# A nanobody against a bacterial GTP-binding protein

The target is a bacterial GTP-binding protein, or possibly one domain of it: MTLEKHDLVHEFPEYRERIHTLKTQDAHFARLFAEYHELDHEIRRVEQELETPSDAVVEQLKQRRVRLKDELYRLLQAA

The starting nanobody, numbered sequentially along its chain, is: QVQLQESGGGLVQAGGSLRLSCAVSGITEIITFEYWYRQAPGKQRELVAIIFINGATNYADSAKGRFTISRDNTKNTVYLQMDNLKPEDTAVYYCNASTRDGSYWGQGTQVTVSS

Folding the sequences together gives this model.
Amino acid sequence: MTLEKHDLVHEFPEYRERIHTLKTQDAHFARLFAEYHELDHEIRRVEQELETPSDAVVEQLKQRRVRLKDELYRLLQAA
Amino acid sequence: QVQLQESGGGLVQAGGSLRLSCAVSGITEIITFEYWYRQAPGKQRELVAIIFINGATNYADSAKGRFTISRDNTKNTVYLQMDNLKPEDTAVYYCNASTRDGSYWGQGTQVTVSS
Repeated sequence: MTLEKHDLVHEFPEYRERIHTLKTQDAHFARLFAEYHELDHEIRRVEQELETPSDAVVEQLKQRRVRLKDELYRLLQAA
Repeated sequence: QVQLQESGGGLVQAGGSLRLSCAVSGITEIITFEYWYRQAPGKQRELVAIIFINGATNYADSAKGRFTISRDNTKNTVYLQMDNLKPEDTAVYYCNASTRDGSYWGQGTQVTVSS
């Protein structure tokens, strides 16, 4: 069973079309979008590593993902 | 071959300072975050500090105000400045570098703080 993905479209389904538009037309949004999804991928990878030294690392990554999600949300609202 | 080499450990008196270094070589991917963790004899591994690609940092409660994580991108090296050291900081300190596709760990450097 694969670990849960936090895809931005699933987080904000009401913004599906705007996400697509900004991802292709706004370099700042595109960079944050990429950073969010790279971090989400790494969280899933780190959660699967049995030798990862602590849950504290995962917690820090998840806190950062929330911060990126919040910034992406502000950009979606303002567009 | 990716290698992480910790250095800078040693014996220091309480109240003293040390600077640990973690030099990263052989990596062809972008490093997205790096962290230091430590393990004292008979204790579990403890996250100490983490630094992200954009420079954002965070610290364990035990390290706040005394330790500073930083990165020199020209040398591909991460540092842990440890000030006001206490005997309870005695441990082997390890660094980790994370990329999109994997994590890499060093071999550790011993820090011993005498009272």

All structures and outcomes described here are computed predictions, not measurements.

## CDR2 and the target's glutamates

The F52M, I53R, N54T variant of the binder gains predicted affinity and becomes the baseline. The pose shifts: F52 lies against target L61 and R64, whereas M52 meets target E35. T54 also rests on that glutamate, where N54 only grazes target R64. I53 has no steady partner, but R53 forms a salt bridge with target E38. Elsewhere, binder L47 reaches target Q60 and binder I50 reaches target L61. A positive charge plausibly suits this acidic surface, though no swap can be credited alone.

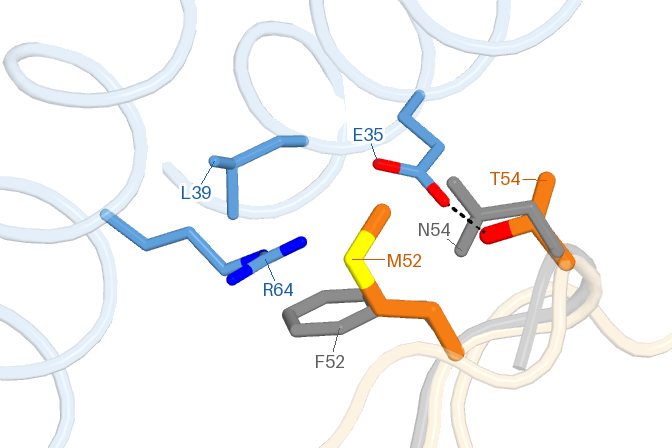
F52M and N54T near target E35, L39 and R64, with the old binder laid onto the new pose (old side chains gray, new ones orange, target residues blue). The close-ups each come from a single predicted structure, whose polar contacts are dashed; the text counts only contacts that most of the models share.

## Around target E42

In the model, S98K appears to compromise binding severely, so it is discarded. S98, in CDR3, hydrogen-bonds to target E42 and R45, while the lysine design has no reliable placement. A small hydroxyl can serve both an acid and a base; a long cation probably crowds the site and repels the arginine.

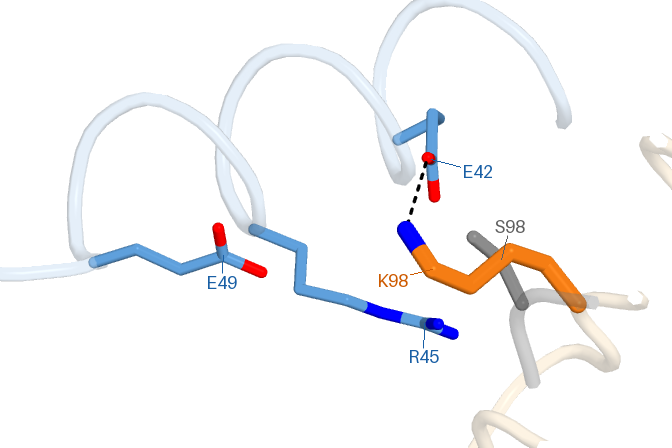
S98K beside target E42, R45 and E49.

If the binder undergoes F33A, its complex is expected to form less readily, and the baseline stands. The CDR1 ring covers target E38, L39 and E42, and with alanine the model cannot settle on a pose. Removing the ring may leave a gap that this version of the binder does not close.

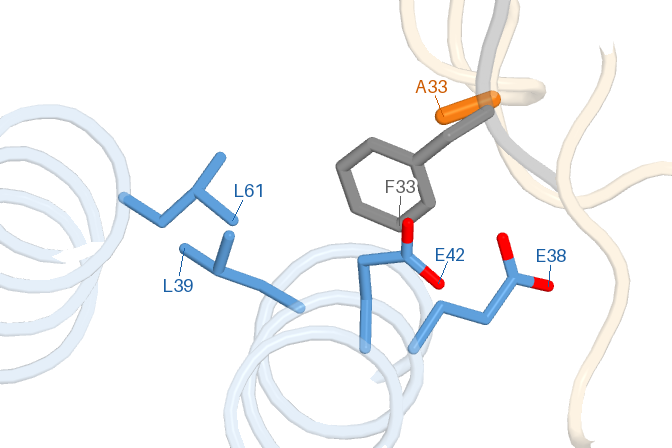
F33A laid onto the earlier pose, by target E38, L39, E42 and L61.

Against the baseline, the Y35L, I50D, D101R design loses heavily on predicted affinity. Binder Y35 hydrogen-bonds to target E42, I50 leans on target L61, and D101 has no lasting contact. The variant's position on the target is uncertain. Losing a hydroxyl and putting a charge against leucine are both plausible costs, but they cannot be separated here.

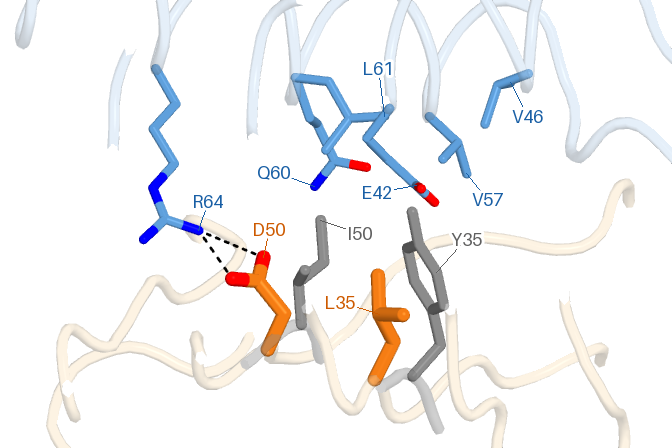
Y35L and I50D with target E42, V46, V57, Q60, L61 and R64.

## The stretch from target R31 to E38

The T54Y variant gains computed affinity and is carried forward. Threonine touches only target E35, while tyrosine extends to target R31 as well. Its broad ring probably suits the aliphatic stems of these charged side chains. Binder T32 also comes to rest on target E38, although L47, I50 and M52 give up their contacts with target Q60, L61 and E35, respectively.

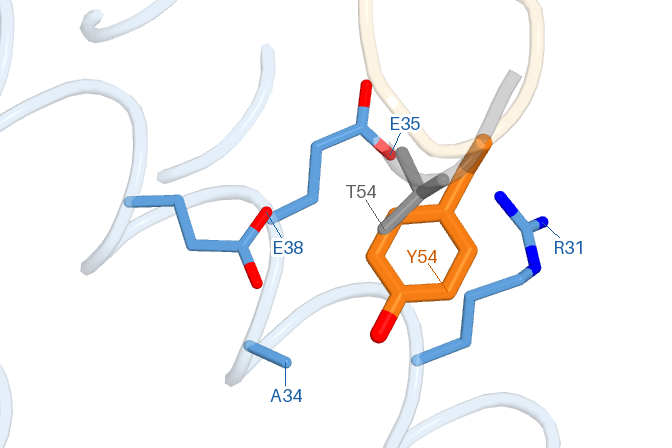
T54Y alongside target R31, A34, E35 and E38.

T32W appears to compromise predicted binding and is set aside. The CDR1 tryptophan keeps threonine's contact with target E38 and adds target A34. However, binder R100 takes over the E38 salt bridge from R53, and binder S103 loses its hydrogen bond to target R45. In this pose, the extra surface seemingly fails to repay the disturbed polar contacts.

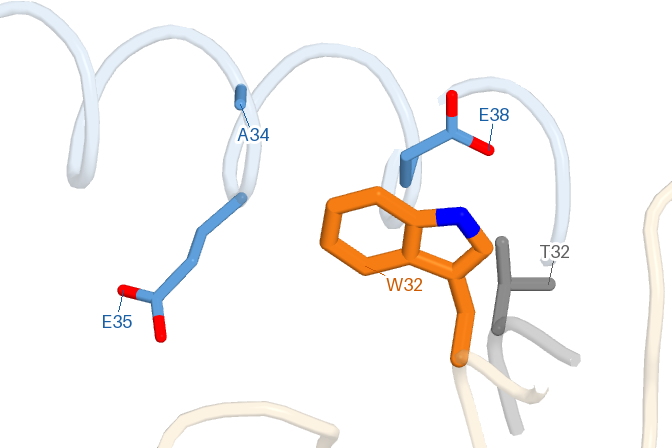
T32W next to target A34, E35 and E38.

## Between the two target helices

With F33H, A56T and S98R, the complex is expected to form far less readily, and the baseline is unchanged. Binder F33 spans target E38, L39, E42 and L61, A56 sits against target R64, and S98 bonds to target E42 and R45. No dependable pose emerges after the swaps. Arginine at 98 may repeat the trouble with lysine, though the other changes could contribute.

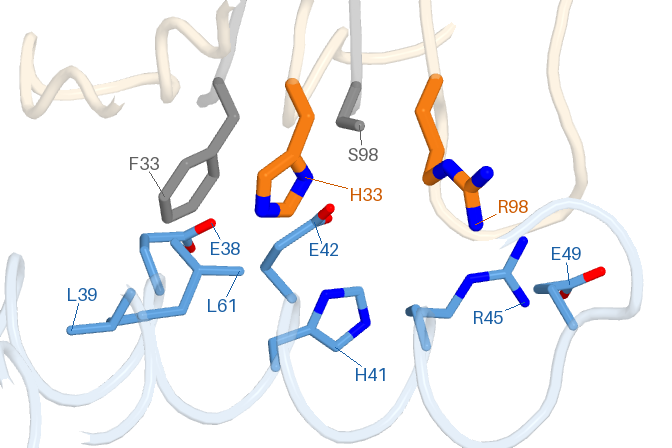
F33H and S98R amid target E38, L39, H41, E42, R45, E49 and L61.

The F33A, N58A design wins on modelled affinity by a wide margin and replaces the baseline. The pose shifts again. A33 retains only target E42 from the ring's footprint, while binder M52 leaves target R64 and covers target E38, L39 and E42. In CDR2, N58 touches just target Q60, but A58 nestles against target V57, Q60 and L61. Binder T32 gains a hydrogen bond to target E42, and Y35 packs against target R45 and V46.

Smaller side chains may let the binder seat more closely, with methionine filling the ring's place. F33A alone fares worse on an earlier baseline, so its effect evidently depends on context. N58A is not tested separately.

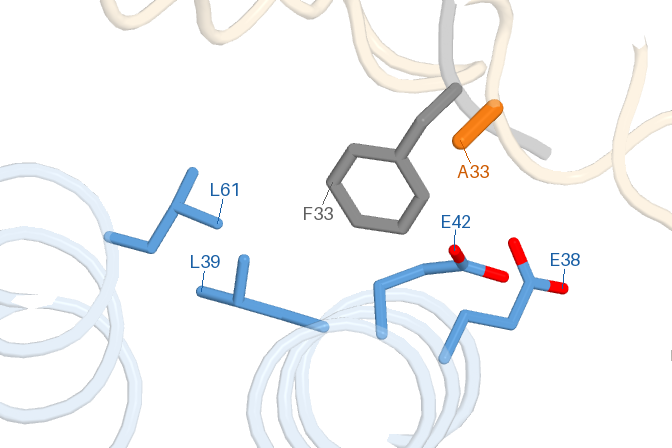
F33A facing target E38, L39, E42 and L61.

## The CDR1 and CDR2 contact surface

The M52L, Y54T variant loses predicted affinity and is not kept. Where M52 packs against target E38, L39 and E42, L52 merely brushes target L39, E42, L61 and R64. Branched leucine may fit this space less well than flexible methionine. T54 holds target E35 but loses target R31, undoing the earlier tyrosine gain, so either swap could be responsible.

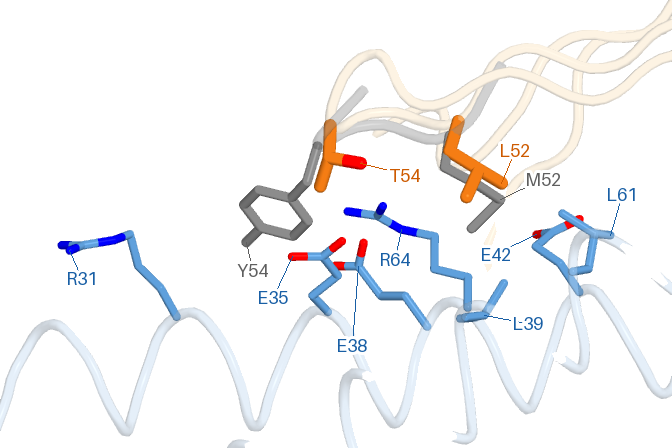
M52L and Y54T with target R31, E35, E38, L39, E42, L61 and R64.

In the model, Y35F with Y54M appears to weaken binding, so both tyrosines stay. Without the hydroxyl, binder F35 loses the hydrogen bonds to target E42 and R45 and touches only target V46. M54 keeps target R31 and E35 and adds A34. Binder L47 also parts from target V46, and N96 from target R45. The thinner polar network is the likelier cost, although neither swap is isolated.

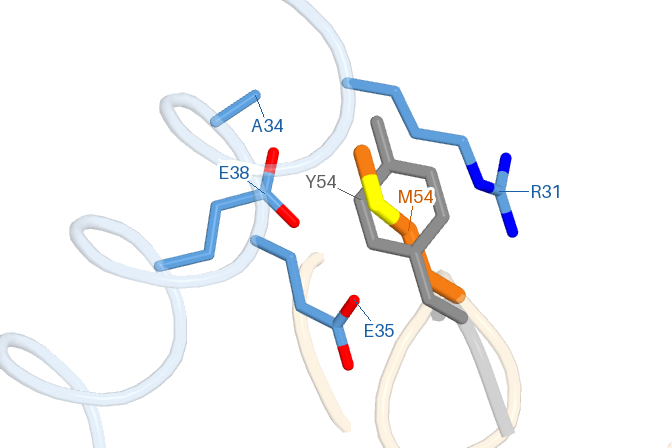
Y54M near target R31, A34, E35 and E38.

If the binder undergoes T32V, Y35E and Y59R, its complex is predicted to form much less readily, leaving the baseline in place. T32 and Y35 both hydrogen-bond to target E42, and the Y59 backbone bonds to target Q60. The variant cannot be placed with confidence. Valine lacks threonine's hydroxyl, and a glutamate at binder position 35 may repel target E42, but blame remains uncertain.

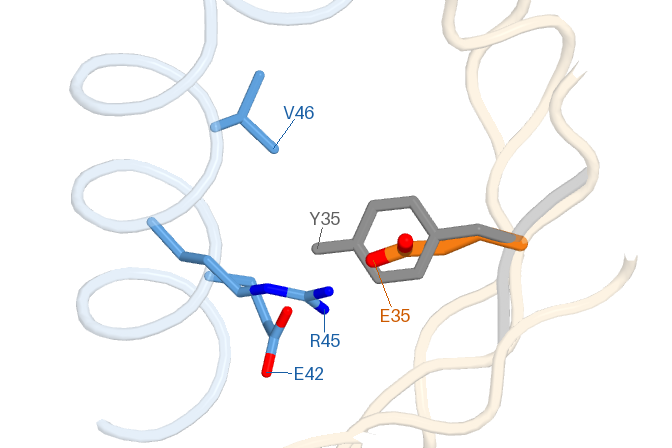
Y35E laid onto the earlier pose, beside target E42, R45 and V46.

## The flanks of the interface

Against the current baseline, T32W roughly ties on predicted affinity and is not adopted. Threonine's hydrogen bond to target E42 goes, but tryptophan keeps target E38 and reaches target H37 and H41. The binder's R100 backbone also bonds to H41. Gains and losses seem to balance in this pose, unlike in the earlier one.

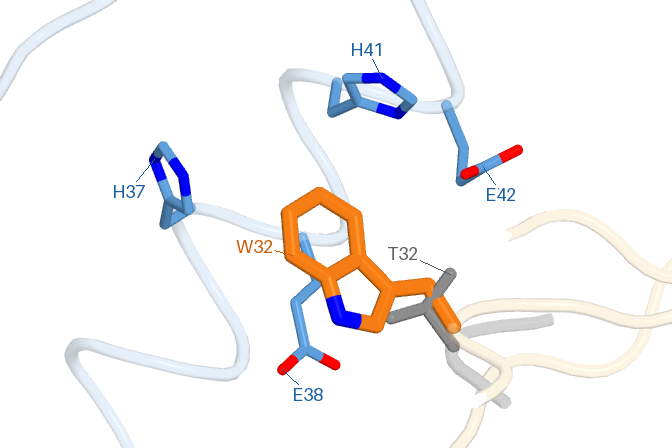
T32W by target H37, E38, H41 and E42.

The A56L variant approximately keeps its computed affinity, and alanine is retained. Leucine preserves the contact with target R64 and adds target L39, while the backbones of binder T99 and G102 bond to target R45. In exchange, binder Y35 stops packing on that arginine, N96 loses its bond to it, and A58 leaves target L61. These changes may cancel.

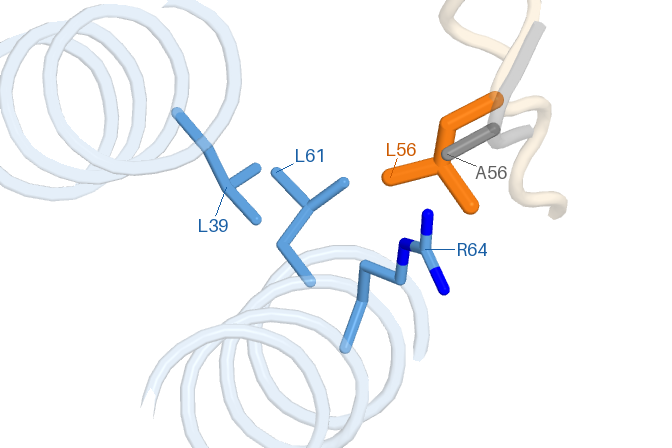
A56L among target L39, L61 and R64.

## The tip of CDR3

D101E appears neutral in the model, and the baseline stands. Neither acid makes steady contact with the target, so the longer side chain probably just extends into solvent.

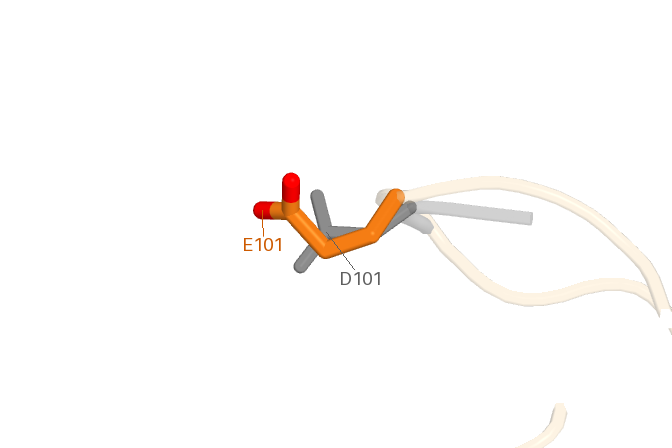
D101E, with no target residue close enough to draw.

With R100G, the complex is expected to form about as readily, and arginine stays. Both residues only skim target H41, suggesting that the charge contributes little in this pose.

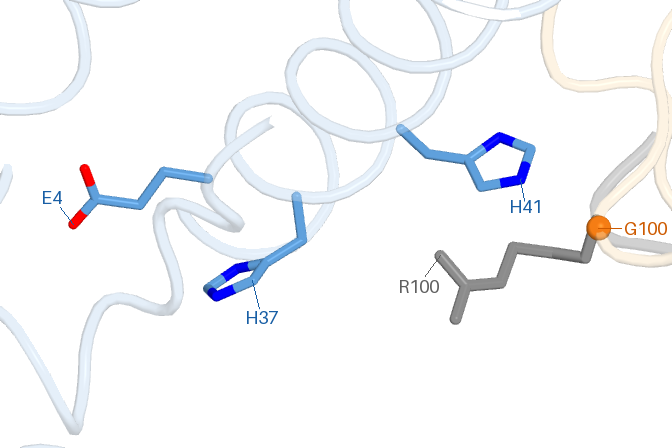
R100G with target E4, H37 and H41.

The T99V design about ties with the baseline on modelled affinity and is not taken up. T99 grazes target H41, whereas V99 bonds to target R45 through its backbone, as does binder G102. Binder Y35 loses its packing against that arginine and N96 its hydrogen bond, apparently an even trade.

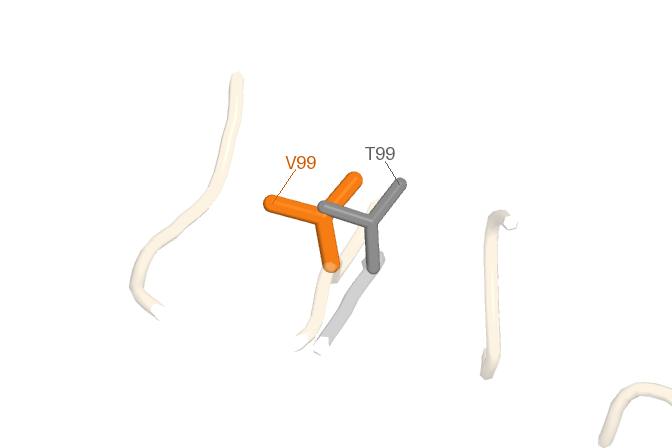
T99V, with no target residue near enough to show.

## What the target wants from a binder

The best design carries F33A, F52M, I53R, N54Y and N58A. It has a confidently modelled interface and far better predicted binding than the start: QVQLQESGGGLVQAGGSLRLSCAVSGITEIITAEYWYRQAPGKQRELVAIIMRYGATAYADSAKGRFTISRDNTKNTVYLQMDNLKPEDTAVYYCNASTRDGSYWGQGTQVTVSS

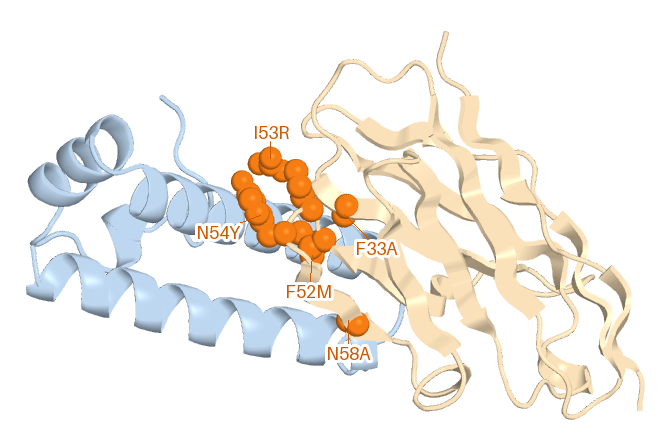
The final complex, with the target pale blue, the binder pale orange and side chains that differ from the start as orange spheres.

The predictions favor small or hydroxyl-bearing polar side chains around target E42 and R45. Binder Y35 and S98 bond to both, T32 to E42, and N96 and S103 to R45. In the framework, binder Y37 and Q44 add hydrogen bonds to target E49 and E51.

In CDR2, the favored arrangement has tyrosine at 54 over target R31 and E35, arginine at 53 against target E38, and methionine at 52 beside target L39. Alanines at binder positions 33 and 58 are favored as a pair, with binder L47, I50 and A58 covering the nonpolar surface of target V46, V57 and L61.

The predictions argue against long cations at binder position 98 and, less conclusively, against losing the Y35 hydroxyl or placing an acid at 50. Extra bulk at 32 or 56 brings no predicted gain, and the single swaps tried at 99 to 101 make little difference.